# A minibinder on the helical face of a bacterial transposase

The binder covered a largely helical surface on a bacterial IS116/IS110/IS902 transposase C-terminal domain-containing protein. A strip of aliphatic side chains ran along one target helix, beside a patch of small residues and a cluster of tyrosines, with acidic groups nearby.

Target sequence: MLAASIESIKSLQSQLKKLDQSIARVLDGIPNTLQSVPGIGPVLAAGILSEIGDIHRFKDQASLAKYAGLTWSKHQSGKFEADARKMIRSGNRYLRYYLIEAANSVQRNLPEYRAYYQQKYREVNKHQHKRALALTARKLVRMVDALLRNNQLYTPERPVKHT

The starting design was a 63-residue minibinder that met this surface with its first two helices.

Starting sequence: MEEEELIESLRELLRAAREAKEAANSGGFSAVAIRFRILERLVERNGSSNPEFAEIFEEFRSL

Predicted starting complex, target first:
Amino acid sequence: MLAASIESIKSLQSQLKKLDQSIARVLDGIPNTLQSVPGIGPVLAAGILSEIGDIHRFKDQASLAKYAGLTWSKHQSGKFEADARKMIRSGNRYLRYYLIEAANSVQRNLPEYRAYYQQKYREVNKHQHKRALALTARKLVRMVDALLRNNQLYTPERPVKHT
Amino acid sequence: MEEEELIESLRELLRAAREAKEAANSGGFSAVAIRFRILERLVERNGSSNPEFAEIFEEFRSL
């Protein structure tokens, strides 16, 4: 029975690989620069693009972050830590998921993002990973917006400017 | 990519989703569901009128 379970897992992995190739071929027909970022592969790029649509429908990166539900009520009186940890649930849950998954991958590949993740991780005693990932995803929204809005490629020597 | 090729890929996805559910592989099922959502959104973006897409997506939702 263990051998049959292992073969089922391997078969699913092979099927997902074929499907990811199909997604990549569809994505080739959509101009974008997201895959130039180390840690953003075709599935996450397709997910992000499919939920964003036209980047210009968003006024700025803050509007995009709000749409993804990556904003927090940090100014409510008397509840600083609890409110800082409560994400607004009114956003696009699929886009939020892709951005958080991308943030986890990017922080493993980019020193700036890894340093930011580690800093946010160490700031609290509870929910360190989940909080740090959500904040890293919020930082990643700025890069995603800049890359898509300006049709820029990511370069490791010059981080994308956020003006 | 041709519509027929994409439809074939989506039907393979349906089979993979059923296999994952039968095996109680919730992680595998979730991985397939994410690909389904992505493809559904991309098909909607392209504006295809082929009813087979709607049939496949409805069949997946019934799982």

All structures and binding effects described here were predicted by computation, not measured in experiments. Each variant was made from the best design so far and compared with it, and every replacement was in the binder.

## The arginines of helix 2

Arg35Lys with Arg37Ala was predicted to impair binding severely, and the starting design was retained. Binder Arg35 had formed a salt bridge with target Asp20 and leaned on target Ile23, while binder Arg37 had paired with target Glu51 and touched target Tyr94. The variant could not be placed reliably on the target, so its contacts were unknown. One or both arginines probably mattered, since lysine keeps the charge without the broad guanidinium group and alanine keeps neither.

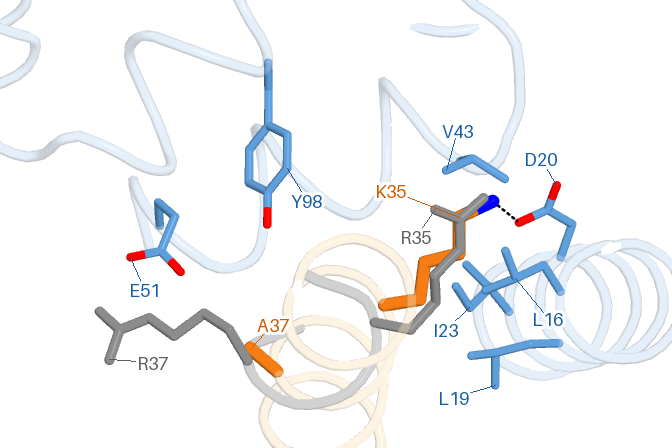
Arg35Lys and Arg37Ala near target Asp20, Ile23 and Glu51, with old side chains gray, new ones orange and target residues blue. Here and below, any dashes link polar atoms that lie close in one sampled model; some don't hold up in repeat predictions, and the text doesn't count them.

## The aliphatic strip and the central patch

Ala16Leu with Ser30Leu had a positive predicted effect, and both were carried forward. In helix 1, Ala16 had contacted target Gln15, whereas leucine also reached target Ser11 and Leu12. In helix 2, position 30 went from no steady contact to grazing target Tyr97. Added nonpolar contact may have outweighed the loss of binder Glu5's salt bridge to target Arg25 and binder Ser9's hydrogen bond to target Ser22.

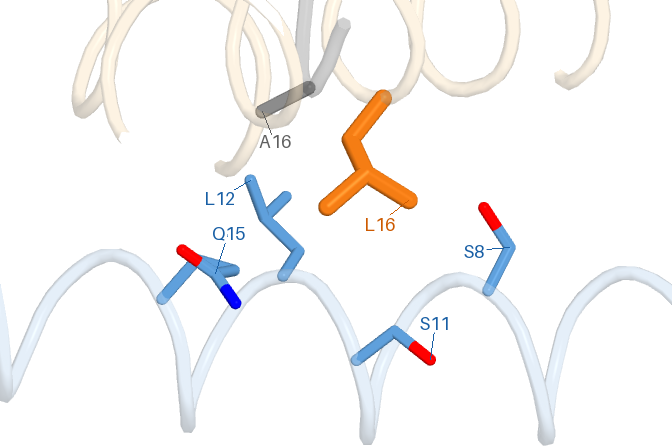
Ala16Leu beside target Ser11, Leu12 and Gln15.

The variant with Gly28Leu and Ile34Ala, both in helix 2, was predicted to bind more tightly and became the best design so far. Leu28 rested against target Leu12, which glycine had only brushed. Ala34 kept isoleucine's contact with target Tyr97 and added target Tyr98, including a backbone hydrogen bond. The binder shifted, and its Glu5 regained the salt bridge to target Arg25. A smaller side chain may have let the helix settle nearer the tyrosines.

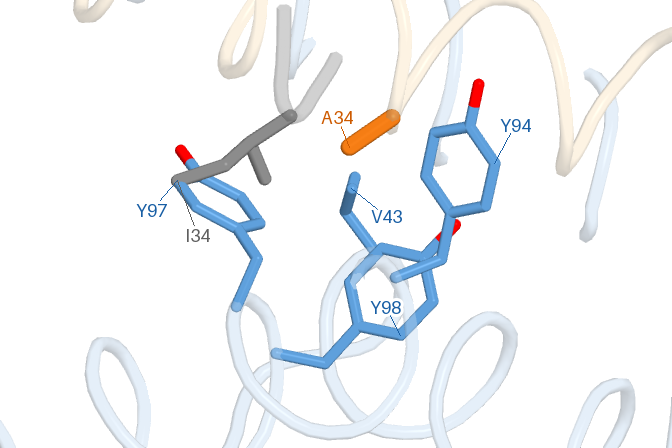
Ile34Ala among target Tyr94, Tyr97 and Tyr98.

Ser9Leu with Ile38Leu was predicted to improve binding, and both were kept. In helix 1, Ser9 had hardly reached the target, but leucine lay against target Leu19, Ser22, Ile23 and Val26, a mostly hydrophobic stretch suited to it. Position 38 traded target Leu27, Val43 and Tyr98 for Ala46 while staying on Gly47. The new packing at position 9 was the more obvious explanation, although the two replacements were not separated.

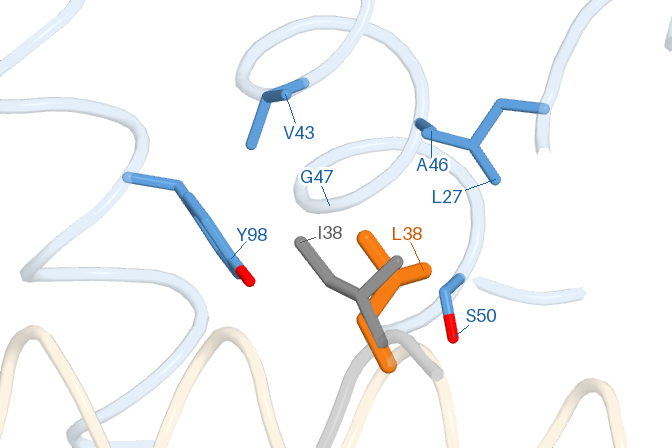
Ile38Leu with target Leu27, Val43, Ala46 and Gly47.

For Leu28Tyr with Leu38Arg, the predicted effect was strongly negative. Tyr28 touched target Leu12 as leucine had. Arg38 left target Gly47, reached target Leu27 and Ser50, and hydrogen-bonded to the backbone of target Ala46. Burying a charge in this largely nonpolar patch may have cost more than the bond returned, though the bulkier tyrosine could also have contributed.

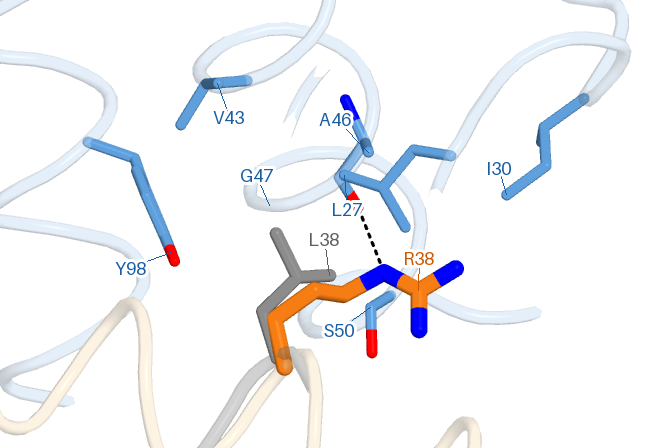
Leu38Arg near target Leu27, Ala46 and Ser50.

## The connecting loop and its neighbors

Asn25Tyr with Arg41Lys left predicted binding about the same and was not adopted. In the binder's loop, Asn25 had touched target Ile9; tyrosine added target Ser8 and Leu12 and a hydrogen bond to the backbone of target Ser5. In helix 2, Lys41 preserved arginine's salt bridge to target Glu51 and its bond to the backbone of target Ser50, but lost the other Ser50 bond. The broader loop contact brought no net gain.

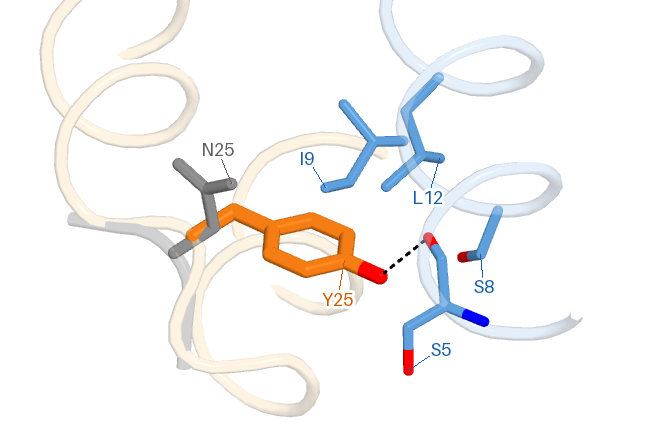
Asn25Tyr beside target Ser5, Ser8, Ile9 and Leu12.

The predicted effect of Leu16Val with Asn25Gln was neutral. Binder Leu16, by then lying against target Gln15 and Leu16, gave way to a valine that touched target Leu12. Gln25 maintained the loop's contact with target Ile9. Both replacements preserved the character of the side chain, which may explain the tolerance.

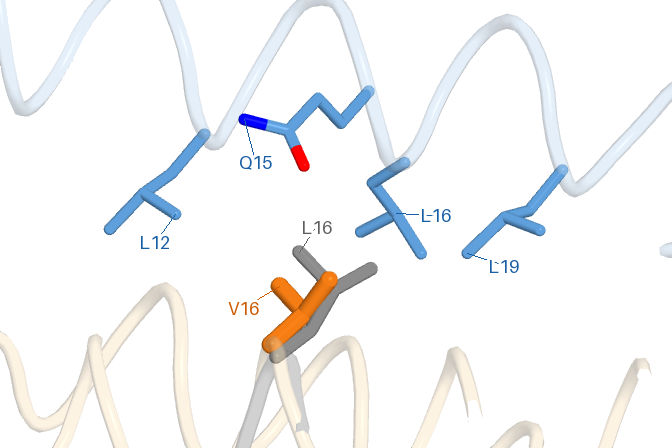
Leu16Val with target Leu12, Gln15 and Leu16.

Ala24Gly with Leu28Gly made little difference to predicted binding. Loop position 24, previously without a steady partner, grazed target Met1 and Ala4, while position 28 lost most of its contact with target Leu12. Binder Leu28 stayed in the design but appeared dispensable, suggesting that Ile34Ala had supplied more of their earlier joint gain.

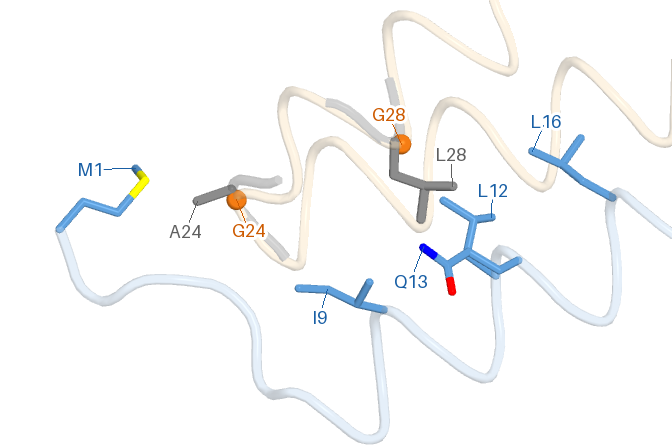
Leu28Gly and Ala24Gly near target Met1, Ile9 and Leu12.

## Around target Asp20

Glu19Gln with Arg35Gln was predicted to bind more weakly. Position 19, in helix 1, touched target Leu12 either way. Arg35 had stretched across target Leu16 and Ile23, forming a salt bridge with target Asp20 and a hydrogen bond with target Tyr97. The shorter, neutral glutamine held only the Ile23 contact, making it the likelier cause.

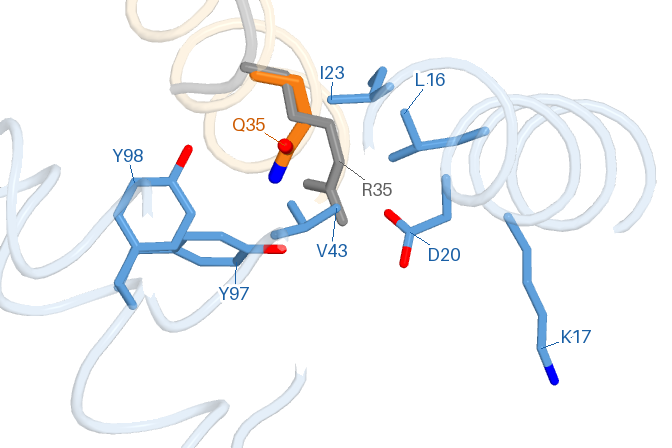
Arg35Gln among target Leu16, Asp20, Ile23 and Tyr97.

Leu13Phe with Arg35Phe had a large negative predicted effect. In helix 1, position 13 moved from target Leu19 to Leu12 and Gln15. Phe35 found nonpolar partners in target Leu16, Leu19 and Val43, but could not reproduce arginine's salt bridge or hydrogen bond. The binder shifted, and its Glu5 and Leu6 left target Val26. Hydrophobic contact apparently did not make up for the polar anchor, although either ring could have driven the shift.

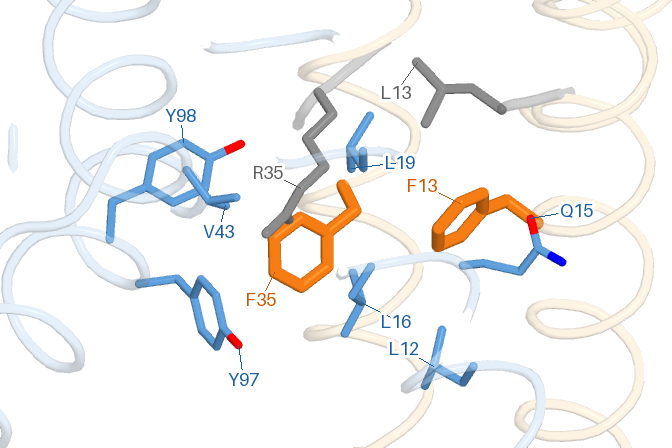
Arg35Phe and Leu13Phe with target Leu12, Gln15, Leu16, Leu19 and Val43.

## The tyrosine cluster

Glu5Leu with Ala34Met was predicted to impair binding greatly. In helix 1, Leu5 stayed on target Val26 but gave up the salt bridge to target Arg25. Met34 kept alanine's contacts and added target Tyr94, yet binder Leu30 lost target Arg93 and Tyr94, and binder Ala31 lost target Tyr97. Methionine may have propped its neighbors away from the surface, with the missing salt bridge a possible further cost.

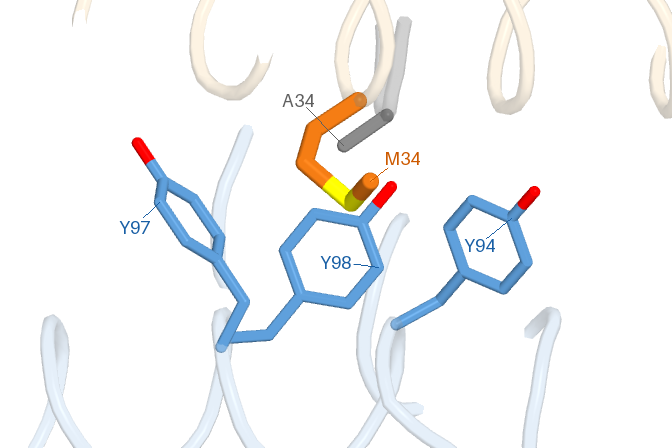
Ala34Met beside target Tyr94, Tyr97 and Tyr98.

With Ala34Trp and Arg37Lys, the design was predicted to bind far more weakly. Tryptophan reached target Val43, Leu44 and Glu101, but lost target Tyr97 and the backbone hydrogen bond to target Tyr98. Lys37 merely skimmed target Tyr94 and lacked arginine's salt bridge to target Glu51. Binder Arg35 also lost its bond to target Tyr97. Crowding and the lost charge pair were both plausible causes.

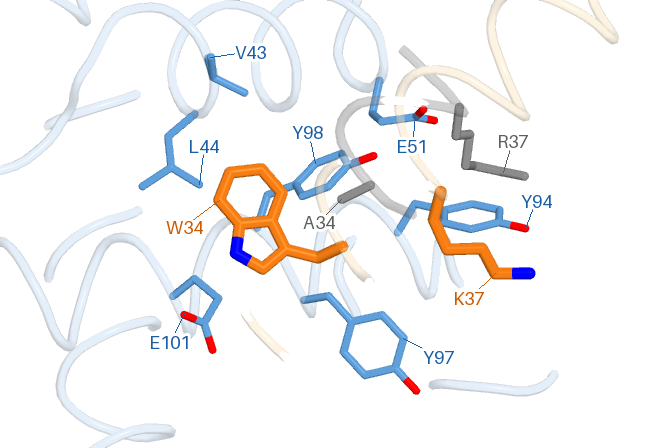
Ala34Trp and Arg37Lys near target Val43, Glu51, Tyr94 and Tyr98.

## Helix 1 and the flanks of the interface

The predicted effect of Leu16Asn with Glu19Ile was sharply negative. Asn16 exchanged leucine's packing against target Gln15 and Leu16 for hydrogen bonds to target Ser8 and Gln15 and a contact with target Leu12. Position 19 moved from target Leu12 to Ser8, and binder Glu5 and Leu6 lost target Val26. Hydrogen bonds compete with water, so the new ones may have been poor compensation for disturbed packing along the helix.

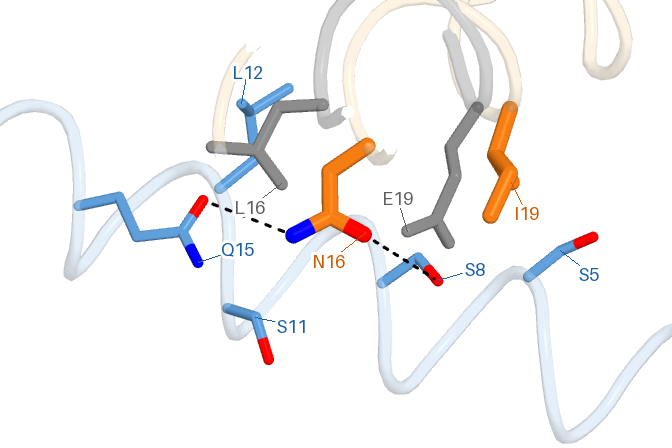
Leu16Asn and Glu19Ile near target Ser8, Leu12 and Gln15, with the old binder laid onto the new pose.

Arg15His with Glu19Asn left predicted binding essentially unchanged. Arg15 had hydrogen-bonded to target Gln15, whereas histidine found no lasting partner. Asn19 touched target Leu12 as glutamate had. Neither that hydrogen bond nor the charge at binder position 19 seemed essential, which further implicated position 35 in the Glu19Gln and Arg35Gln variant.

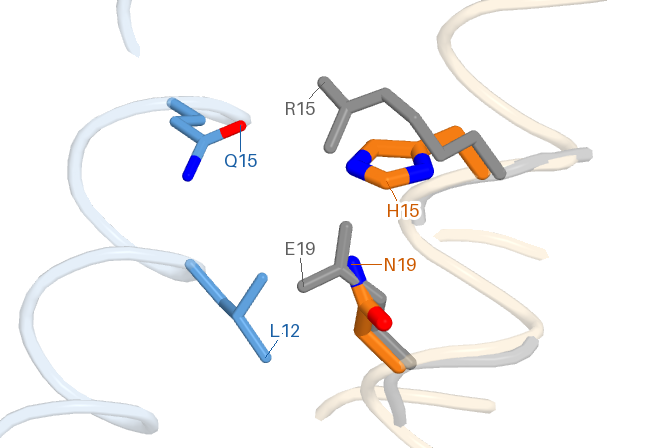
Glu19Asn and Arg15His beside target Leu12 and Gln15.

Glu12Phe with Arg37His was predicted to bind about as tightly as the best design so far. Phe12 kept glutamate's contact with target Leu19 and added target Gln15. His37 remained against target Tyr94 and replaced the salt bridge to target Glu51 with a hydrogen bond. A polar link to Glu51 may have been sufficient, unless a gain from phenylalanine masked a loss.

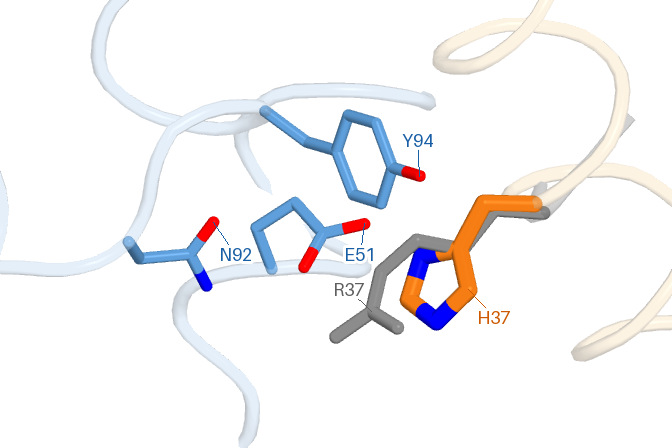
Arg37His with target Glu51, Asn92 and Tyr94.

Ala20Val with Leu39Thr had no clear predicted effect. Valine firmed up a faint contact between helix 1 and target Leu12, while threonine in helix 2 gave up most of leucine's contact with target Ile23. The gain and loss of nonpolar packing may have cancelled, or both may have been minor.

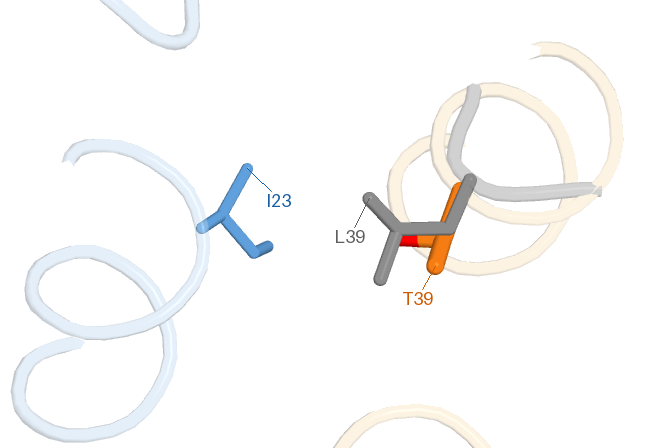
Leu39Thr beside target Ile23.

## Helix 2 along target Tyr94 and Glu51

Arg15Gln with Ala34Ile was predicted to bind much more weakly. Gln15 in the binder lost the hydrogen bond to target Gln15, a loss already tolerated with histidine. Ile34 retained alanine's contacts and added target Tyr94, but binder Leu30 lost that tyrosine, and binder Ala31 and Arg35 lost their links to target Tyr97. As with methionine and tryptophan, extra bulk at position 34 seemed to come at its neighbors' expense.

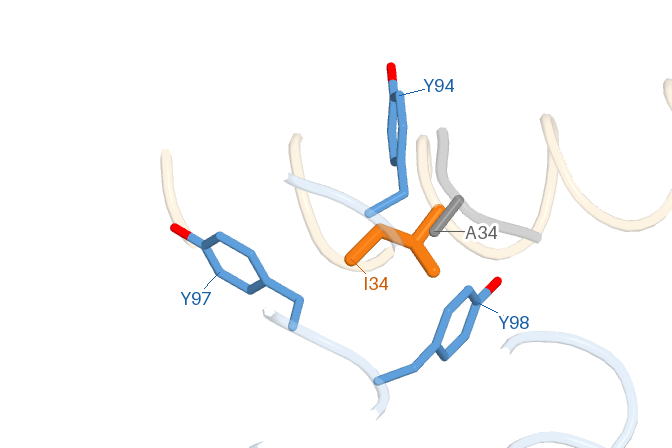
Ala34Ile among target Tyr94, Tyr97 and Tyr98.

For Ala33Lys with Arg41Lys, the predicted effect was neutral, and neither was kept. Ala33 had scarcely met target Tyr94; lysine lay against it and formed a hydrogen bond, but brought a positive charge close to target Arg93, perhaps offsetting the benefit. Lys41 reproduced arginine's bonds to target Ser50 and Glu51.

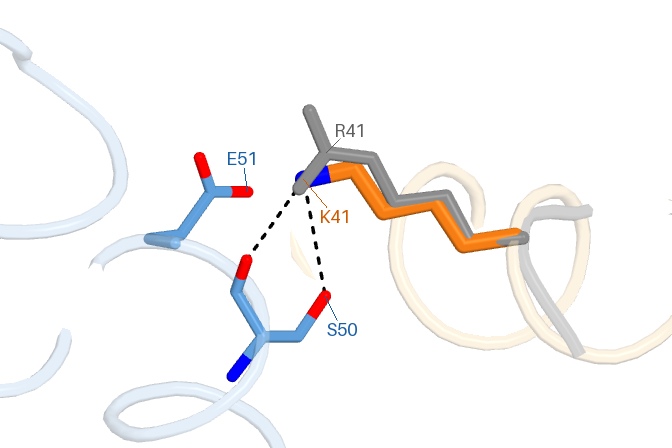
Arg41Lys with target Ser50 and Glu51.

## The whole interface

The best design overall carried Ser9Leu, Ala16Leu, Gly28Leu, Ser30Leu, Ile34Ala and Ile38Leu. It was predicted to bind far more tightly than the starting design, and its interface was modelled with confidence.

Final sequence: MEEEELIELLRELLRLAREAKEAANSGLFLAVAARFRLLERLVERNGSSNPEFAEIFEEFRSL

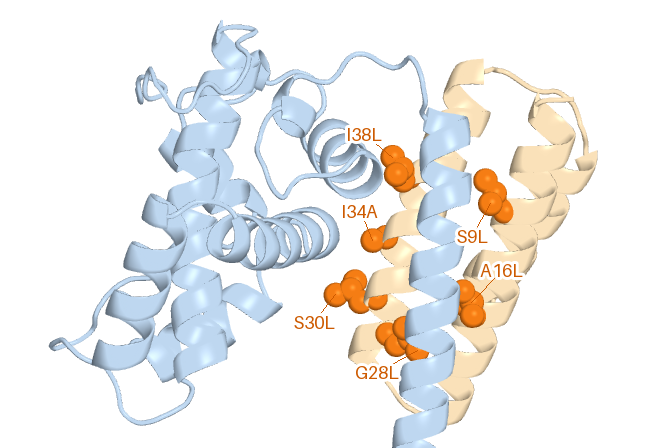
The final complex, with the target pale blue, the binder pale orange and side chains that differ from the start as orange spheres.

The predictions favored nonpolar side chains along the target's aliphatic strip, with leucine at binder position 9 and leucine or valine at 16. On helix 2 they favored a small alanine at 34 against target Tyr97 and Tyr98, flanked by leucines at 30 and 38. The preferred polar anchors were arginine at 35 for target Asp20, arginine or possibly histidine at 37 for target Glu51, and arginine or lysine at 41 for target Ser50 and Glu51. Binder loop positions 24 and 25 appeared more permissive.

The predictions disfavored variants with bulk at 34, a charge at 38, asparagine at 16, any tested substitute for arginine at 35, or a side chain at 37 that failed to reach target Glu51. Because replacements came in pairs, these preferences remained inferences. Overall, the models favored filling nonpolar gaps while leaving helix 2 room to sit against the tyrosines with its charge pairs intact.